The target is a Pleosporales member of the membrane-associated proteins in eicosanoid and glutathione metabolism.

Target sequence: MTPNYSLYSIPVYWVLALFPHAYAVQTVKNANNKKWNNANPRGLDTNAQYQKTCPTEVYARFERAEAAHKNLLENAPLFIGAVVVGNMMGLPADTMNNAAGAYLGLRVAYIFAYIGITRQKYSYLRSMIWAISTGVLFRLFWKAGNKLTAQG

Starting minibinder: MKKDDDDDDEKEEEIFLMKLVDYLQKIVDYLMYEYDDDPFDYFYDFFMKGFKEILKEIQEEIEDDLKK

Computed backbone of the complex, before any changes:
């Protein structure tokens, strides 16, 4: 019998989501003489300033890393919900471990795809990774919902 | 007029993409391992098989790009 480790994936996901932001901050600090706007780090004026002061390639990388960060945060509620609800309804430990582990692996791939894919020819790979990972979470909700319905 | 360094950069991205697609194939195989009698799992398995085929086609395209 395998222990259920899936709840630990939630704090792991949170830390993973911060990585592209840390990468973006470091990228701008290296190019912009160590200046970073901590007071309003996501403000439109701040980004416009970086666009002016950073080389084009650096700013593009910053944009992709921040986009990855925002996407991971936007998807966190669905992931957290799926893990919590799946465990609350007593889905098997193997089901929960496999889904949580696969989702984390897909999010790692998503970050690399977001930052690393620069050619439009391969840009749909990000969407495909997203679709696969969303399917993993929907399966957990479906199974949990079936168990809840059967309880009456 | 063309720079040889641009070809090296494109080749490096194609190698990265091959590794990424290989990684995704392994995750999809892992996801297809678990089977249930639930009707949604038949649907889920069907879609994952579709994604696996698309990944295989992408892999072949990248391999063609690496052959010059």
């Amino acid at each position: 019998m395998t222990p259920n480790y899936s709840l630990y994936s939630i704090p792991v996901y949170w830390v993973l989501a911060l990585f592209p932001h840390a990468y973006a901050v470091q990228t701008v600090k290296n190019a912009n003489n160590k200046k970073w706007n901590n007071a309003n780090p996501r403000g439109l004026d701040t980004n416009a300033q970086y666009q002016k002061t950073c080389p084009t390639e650096v700013y593009a990388r910053f944009e992709r890393a921040e986009a990855a960060h925002k996407n991971l945060l936007e998807n966190a509620p669905l992931f957290i919900g799926a893990v919590v609800v799946g465990n609350m309804m007593g889905l098997p430990a193997d089901t929960m471990n496999n889904a949580a582990g696969a989702y984390l692996g897909l999010r790692v791939a998503y970050i690399f795809a977001y930052i690393g894919i620069t050619r439009q020819k391969y840009s749909y790979l990000r969407s495909m990774i997203w679709a696969i990972s969303t399917g993993v979470l929907f399966r957990l909700f479906w199974k949990a919902g079936n168990k809840l319905t059967a309880q009456g | 007029m063309k720079k040889d360094d641009d070809d090296d950069d494109e080749k490096e991205e194609e190698i990265f993409l091959m590794k990424l697609v290989d990684y995704l194939q392994k995750i999809v195989d892992y996801l297809m391992y678990e089977y249930d009698d639930d009707p949604f799992d038949y649907f889920y398995d069907f879609f994952m098989k579709g994604f696996k085929e698309i990944l295989k086609e992408i892999q072949e395209e990248i391999e063609d790009d690496l052959k010059k």

All structures and binding effects here are computed, so take them as plausible guesses rather than measurements.

The first design pairs L17I with F51M. Binder Leu17, in helix 1, lies against target Ile117 and Tyr122, and binder Phe51, in helix 2, against target Ala131 and Ile132. The computed result is tighter binding, making this the current lead. Ile17 keeps the same partners, while Met51 trades target Ala131 for Met128. The hydrophobic surfaces may fit better, but neither swap can be credited alone.

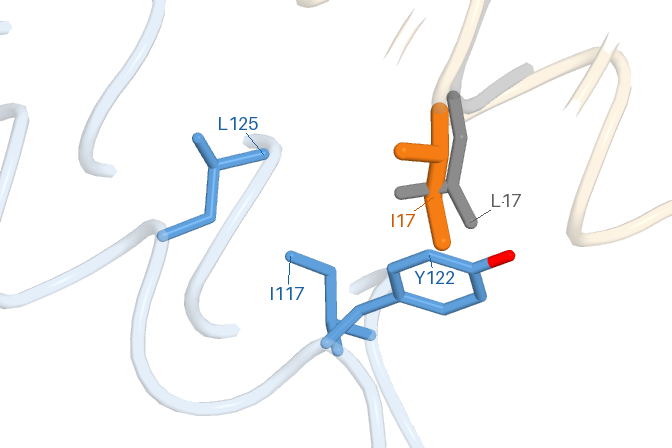
L17I beside target Ile117, Tyr122 and Leu125, with the old side chain gray, the new one orange and target residues blue. The close-ups each come from a single predicted structure, whose polar contacts are dashed; the text goes by what most predictions agree on, which may be fewer bonds.

Y44T shortens a helix 2 tyrosine that rests on target Gly135 and Arg139. The swap is predicted to leave binding about unchanged, and the lead stays. Threonine makes no lasting contact, which suggests the ring contributes little.

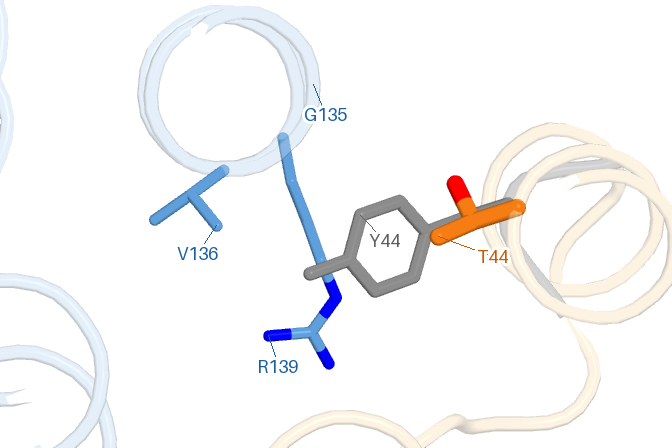
Y44T near target Gly135, Val136 and Arg139.

F16P replaces a helix 1 ring that covers target Phe112 and Gly116. With it, the modelled complex seems far more loosely bound, and the swap is dropped. Pro16 holds neither contact, and binder Glu13 loses a hydrogen bond to the backbone of target Thr118. Proline lacks an amide hydrogen and probably distorts this stretch of helix.

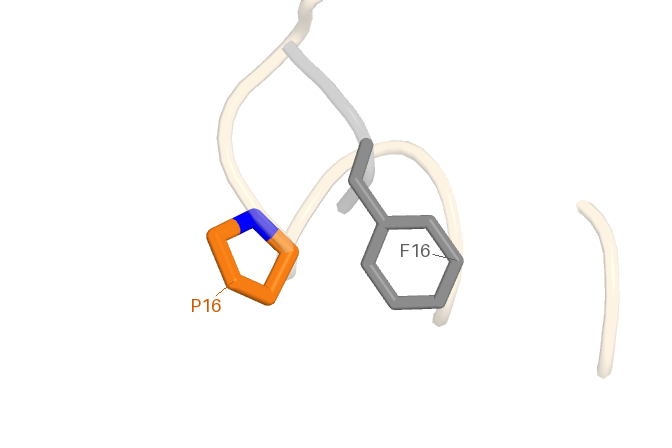
F16P, with the old binder laid onto the new pose.

Next come E14A and F16M. Binder Glu14 hydrogen-bonds to target Tyr122, while Phe16 covers target Phe112 and Gly116. The pair is worth a look because it hardly moves predicted binding, though it is not kept. Ala14 only grazes target Arg119, and Met16 retains just target Gly116. Apparently neither the hydrogen bond nor the ring is essential, which supports blaming proline's effect on the backbone.

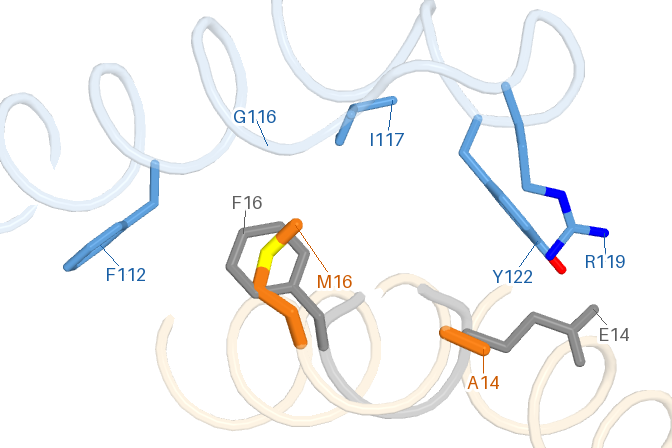
F16M and E14A with target Phe112, Gly116, Arg119 and Tyr122.

F40E puts an acid in the binder's loop, where the phenylalanine leans on target Trp142. Placed in the current lead, it seems favorable to predicted binding and is carried forward. Glu40 forms a salt bridge with target Lys143, a hydrogen bond with Asn146 and a backbone hydrogen bond with Trp142. Binder Asp38 also takes over from Asp36 in pairing with that lysine. A carboxylate likely suits this polar, positively charged patch better than a ring.

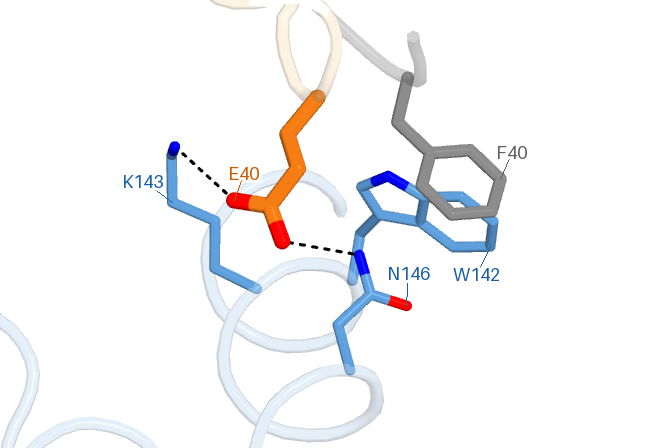
F40E with target Trp142, Lys143 and Asn146.

L31M alters a helix 1 leucine seated on target Ala102 and Val136. Should it be adopted, the target is expected to be held about equally tightly, so the lead stands. Methionine reaches the same two residues and presumably fills the space comparably.

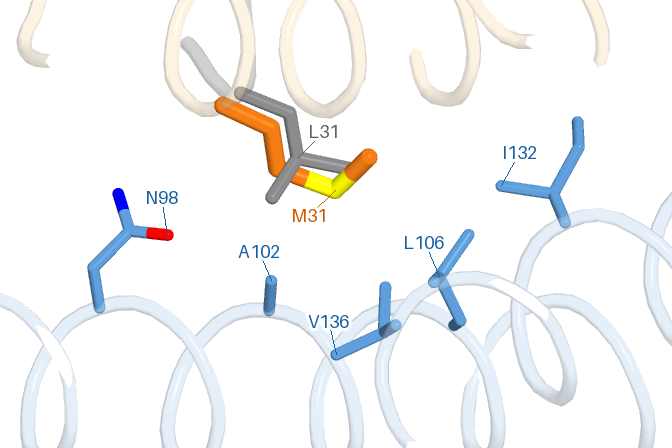
L31M among target Ala102, Leu106 and Val136.

The next design combines E14F and Y44E. In the current lead, Glu14 forms a salt bridge with target Arg119 and a hydrogen bond with Tyr122, while binder Tyr44 lies over target Gly135 and Arg139. Binding is computed to be tighter, and both swaps enter the lead. Phe14 rests on target Tyr122, Glu44 keeps the tyrosine's partners, and binder Tyr35 and Asp41 now press against target Arg139. Aromatic packing at one end or added negative charge near the arginine at the other could be responsible; the design does not separate them.

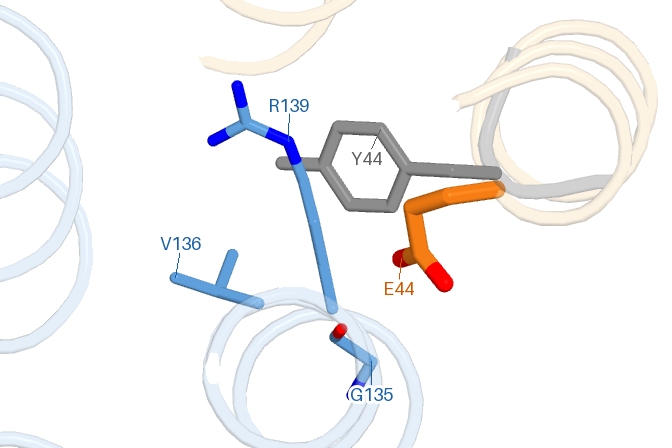
Y44E near target Gly135, Val136 and Arg139.

E10F and L20I both fall in helix 1, where Glu10 touches target Arg119 and binder Leu20 nestles among target Ala109, Ala113 and Leu125. Together they are predicted to weaken binding greatly and are set aside. Phe10 still meets the arginine, whereas Ile20 exchanges target Ala109 for Phe112, and binder Glu13 loses its salt bridge to target Arg119. From this pair alone, either swap could be at fault.

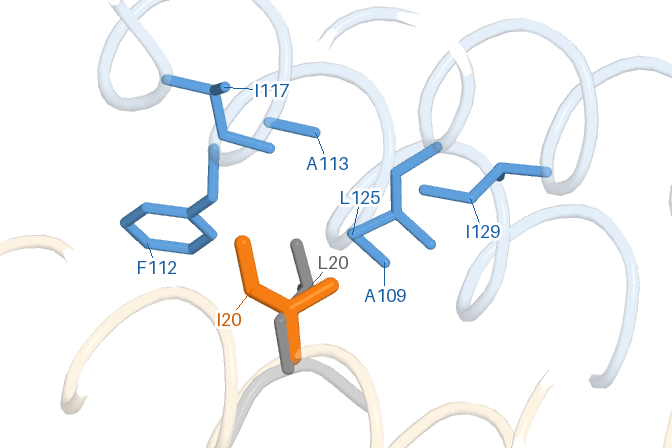
L20I among target Ala109, Phe112, Ala113 and Leu125.

E34L and E44A remove two acids. Binder Glu34 touches target Asn98 and pairs with Arg139, while binder Glu44 lies on target Gly135 and Arg139. With both swaps, the modelled complex seems about as tightly bound, and the lead is unchanged. Leu34 still contacts the asparagine and Ala44 the arginine, so neither charge looks indispensable.

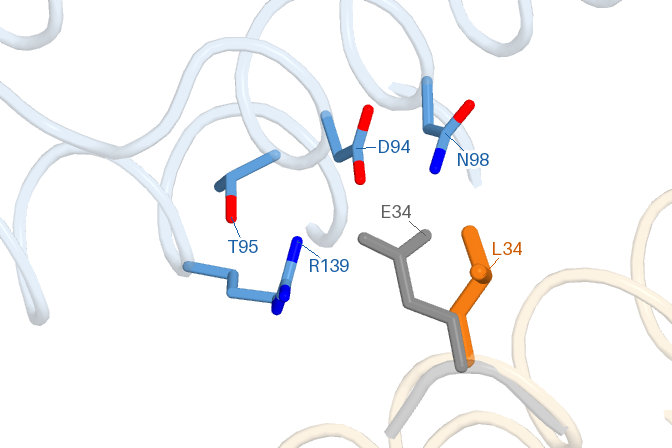
E34L with target Asp94, Thr95, Asn98 and Arg139.

D41Y and I58W introduce two aromatics. Asp41, in the binder's loop, forms salt bridges with target Arg139 and Lys143; Ile58, in helix 2, sits against target Tyr122, Tyr124 and Met128. This pair is instructive because it sharply impairs predicted binding, and it is discarded. Tyr41 touches the arginine but forms neither bridge, while Trp58 adds target Leu125. Lost charge pairing, crowding by tryptophan, or both could explain the drop.

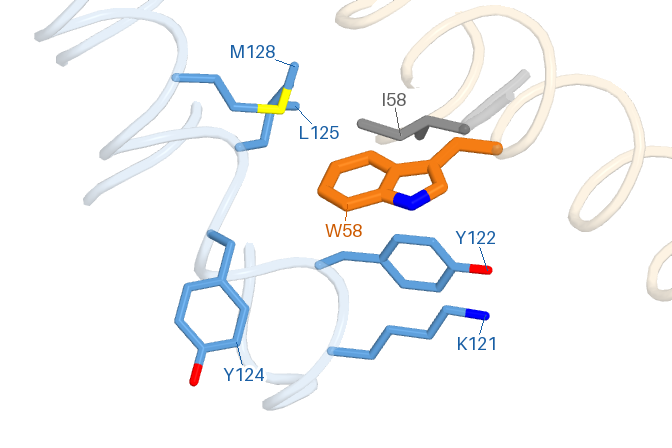
I58W beside target Tyr122, Tyr124, Leu125 and Met128.

D6L and I27L change binder Asp6, which only brushes target Arg119, and binder Ile27, which lies on target Gly105 and Leu106. In the current lead they seem inconsequential for predicted binding and are not retained. Leu6 finds no stable partner and Leu27 keeps the isoleucine's contacts, suggesting that either isomer fits there.

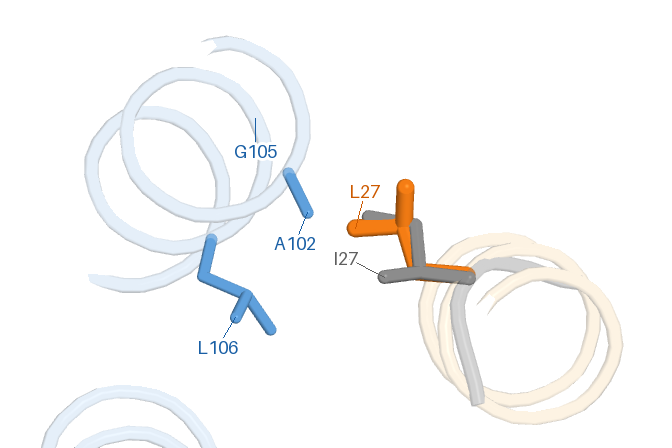
I27L with target Ala102, Gly105 and Leu106.

Y23T comes with I62W. Binder Tyr23 lies across target Gly105 and Ala109, hydrogen-bonding to the glycine's backbone, and binder Ile62 touches target Tyr122. Were these adopted, the target would be held far more weakly by prediction, so the lead stays. Thr23 loses hold of the target, while Trp62 reaches target Lys121 as well as Tyr122. Threonine is probably too short to span the gap over those small residues, although the bulky tryptophan may share the blame.

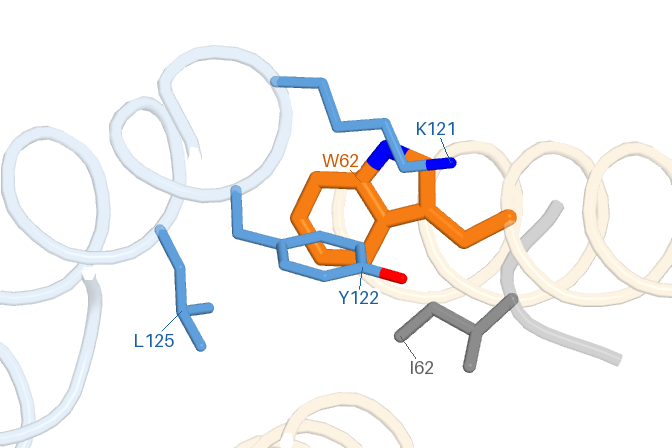
I62W near target Lys121, Tyr122 and Leu125, with the old binder laid onto the new pose.

I54V trims a helix 2 side chain touching target Met128. Computed binding is essentially unaltered, and the lead keeps isoleucine. Valine still reaches the methionine, so the extra carbon seems to matter little.

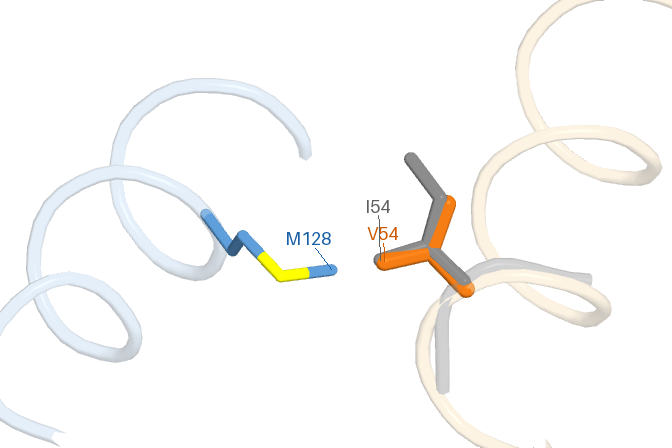
I54V beside target Met128.

L20I now appears with E61A. Binder Leu20 contacts target Ala109, Ala113 and Leu125, and binder Glu61 lies along target Lys121 and Tyr122, forming a salt bridge with the lysine. The design is predicted to bind much more weakly and is dropped. Ile20 again shifts from target Ala109 to Phe112, while Ala61 gives up the bridge and makes a backbone hydrogen bond to target Tyr122. Suspicion falls on L20I, now common to two large losses.

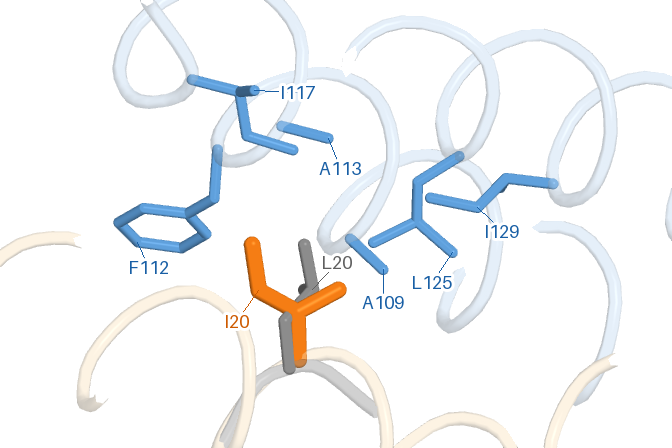
L20I with target Ala109, Phe112, Ala113 and Leu125.

F14L and F16L replace two binder rings, the first on target Tyr122 and the second on Phe112 and Gly116. With the leucines, the predicted complex seems about as firmly bound, leaving the lead in place. Leu14 touches target Arg119 and Tyr122, and Leu16 keeps target Gly116. Neither position appears to need an aromatic.

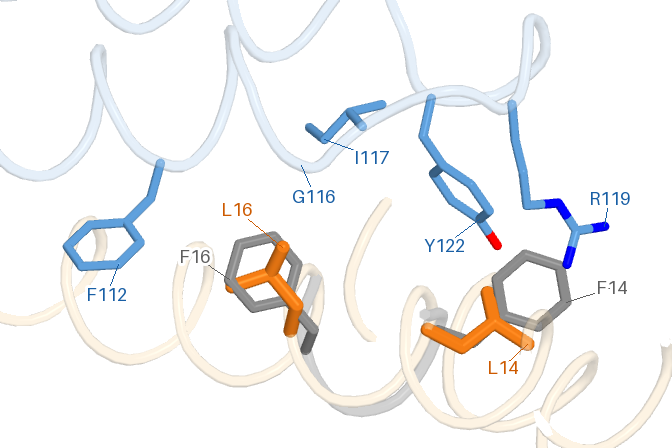
F16L and F14L with target Phe112, Gly116, Arg119 and Tyr122.

Then L20I is made alone, at the leucine lodged among target Ala109, Ala113 and Leu125. It deserves attention because it severely impairs predicted binding by itself, and it is rejected. Ile20 once more trades target Ala109 for Phe112, and distant binder Glu40 loses its backbone hydrogen bond to target Trp142. Isoleucine branches closer to the backbone than leucine, which plausibly changes how the whole helix seats. This swap could account for both earlier losses involving it.

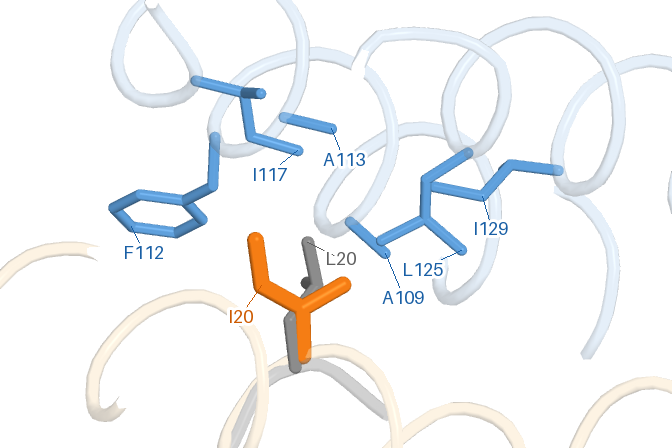
L20I against target Ala109, Phe112, Ala113 and Leu125.

L24W enlarges the binder leucine one turn along, which contacts target Leu125 and Ile129. In the current lead it seems strongly unfavorable to predicted binding and is not kept. The binder can no longer be placed reliably, so there are no contacts to interpret. The indole may simply be too large.

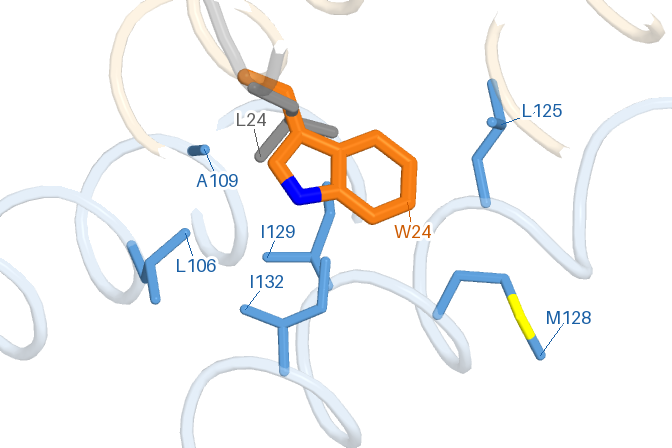
L24W among target Leu106, Leu125, Ile129 and Ile132.

E13I is paired with L24F. Binder Glu13 hydrogen-bonds to target Thr118 and the backbone of Thr118 and Arg119, and forms a salt bridge with that arginine; binder Leu24 sits on target Leu125 and Ile129. Should both be adopted, a far weaker hold on the target is expected, so neither is. Again the binder's placement is too uncertain to read. Isoleucine cannot make the glutamate's side-chain bonds, and a ring may crowd position 24, but their shares are unknown.

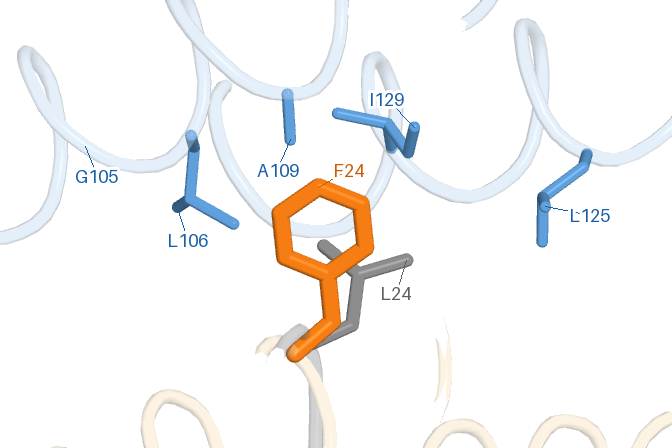
L24F near target Ala109, Leu125 and Ile129, with the variant laid onto the earlier design's pose.

Y30F and I58M alter binder Tyr30, which hydrogen-bonds to target Asn98, and binder Ile58, which meets target Tyr122, Tyr124 and Met128. The computation gives weaker binding, and the lead stands. Phe30 touches the asparagine without the hydrogen bond, and Met58 exchanges target Met128 for Leu125. Either the missing hydroxyl or the shifted packing could be the cause.

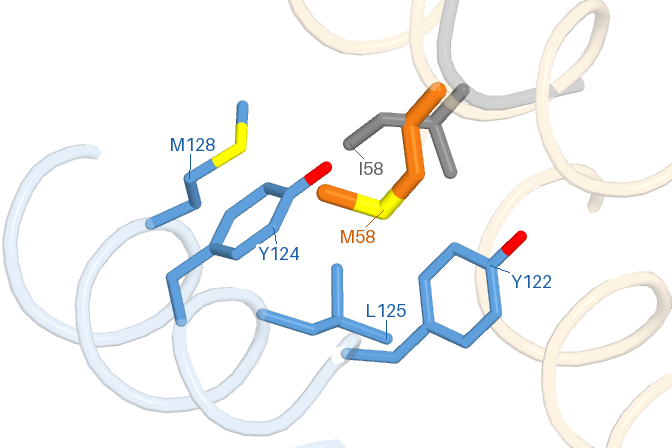
I58M with target Tyr122, Tyr124, Leu125 and Met128.

The best design overall carries L17I, F51M, F40E, E14F and Y44E. It is predicted to bind far better than the start, with a confidently modelled interface.

Final sequence: MKKDDDDDDEKEEFIFIMKLVDYLQKIVDYLMYEYDDDPEDYFEDFFMKGMKEILKEIQEEIEDDLKK

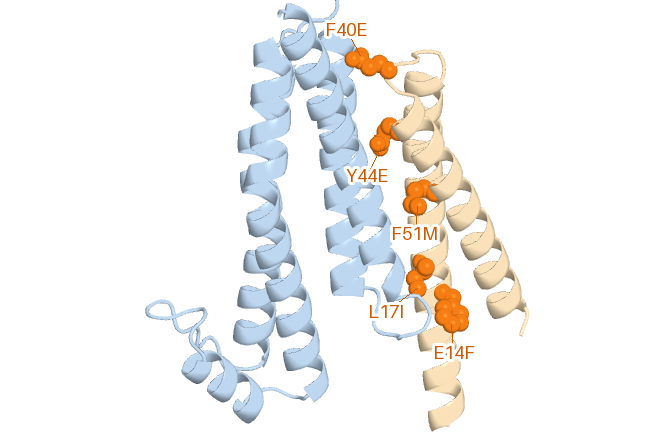
The final complex, with the target pale blue, the binder pale orange and side chains that differ from the start as orange spheres.

For this target, the predictions favor a closely fitted hydrophobic center with acidic residues at both ends. The center prefers leucine at binder position 20, against target Ala109, Ala113 and Leu125, and at position 24, against target Leu125 and Ile129. At one end, binder Glu40 suits target Lys143 and Asn146, the only gain traced to a single swap. Paired swaps suggest, less firmly, keeping binder Asp41 beside it, Glu13 against the target loop at the other end, and binder Tyr23, Tyr30 and Ile58. Binder Ile17 with Met51, and Phe14 with Glu44, are favored as pairs, though positions 14 and 44 accept varied side chains, and 16, 27, 31 and 54 tolerate other hydrophobic residues. The predictions argue against proline at binder position 16, isoleucine at 20 and large aromatic rings at 24.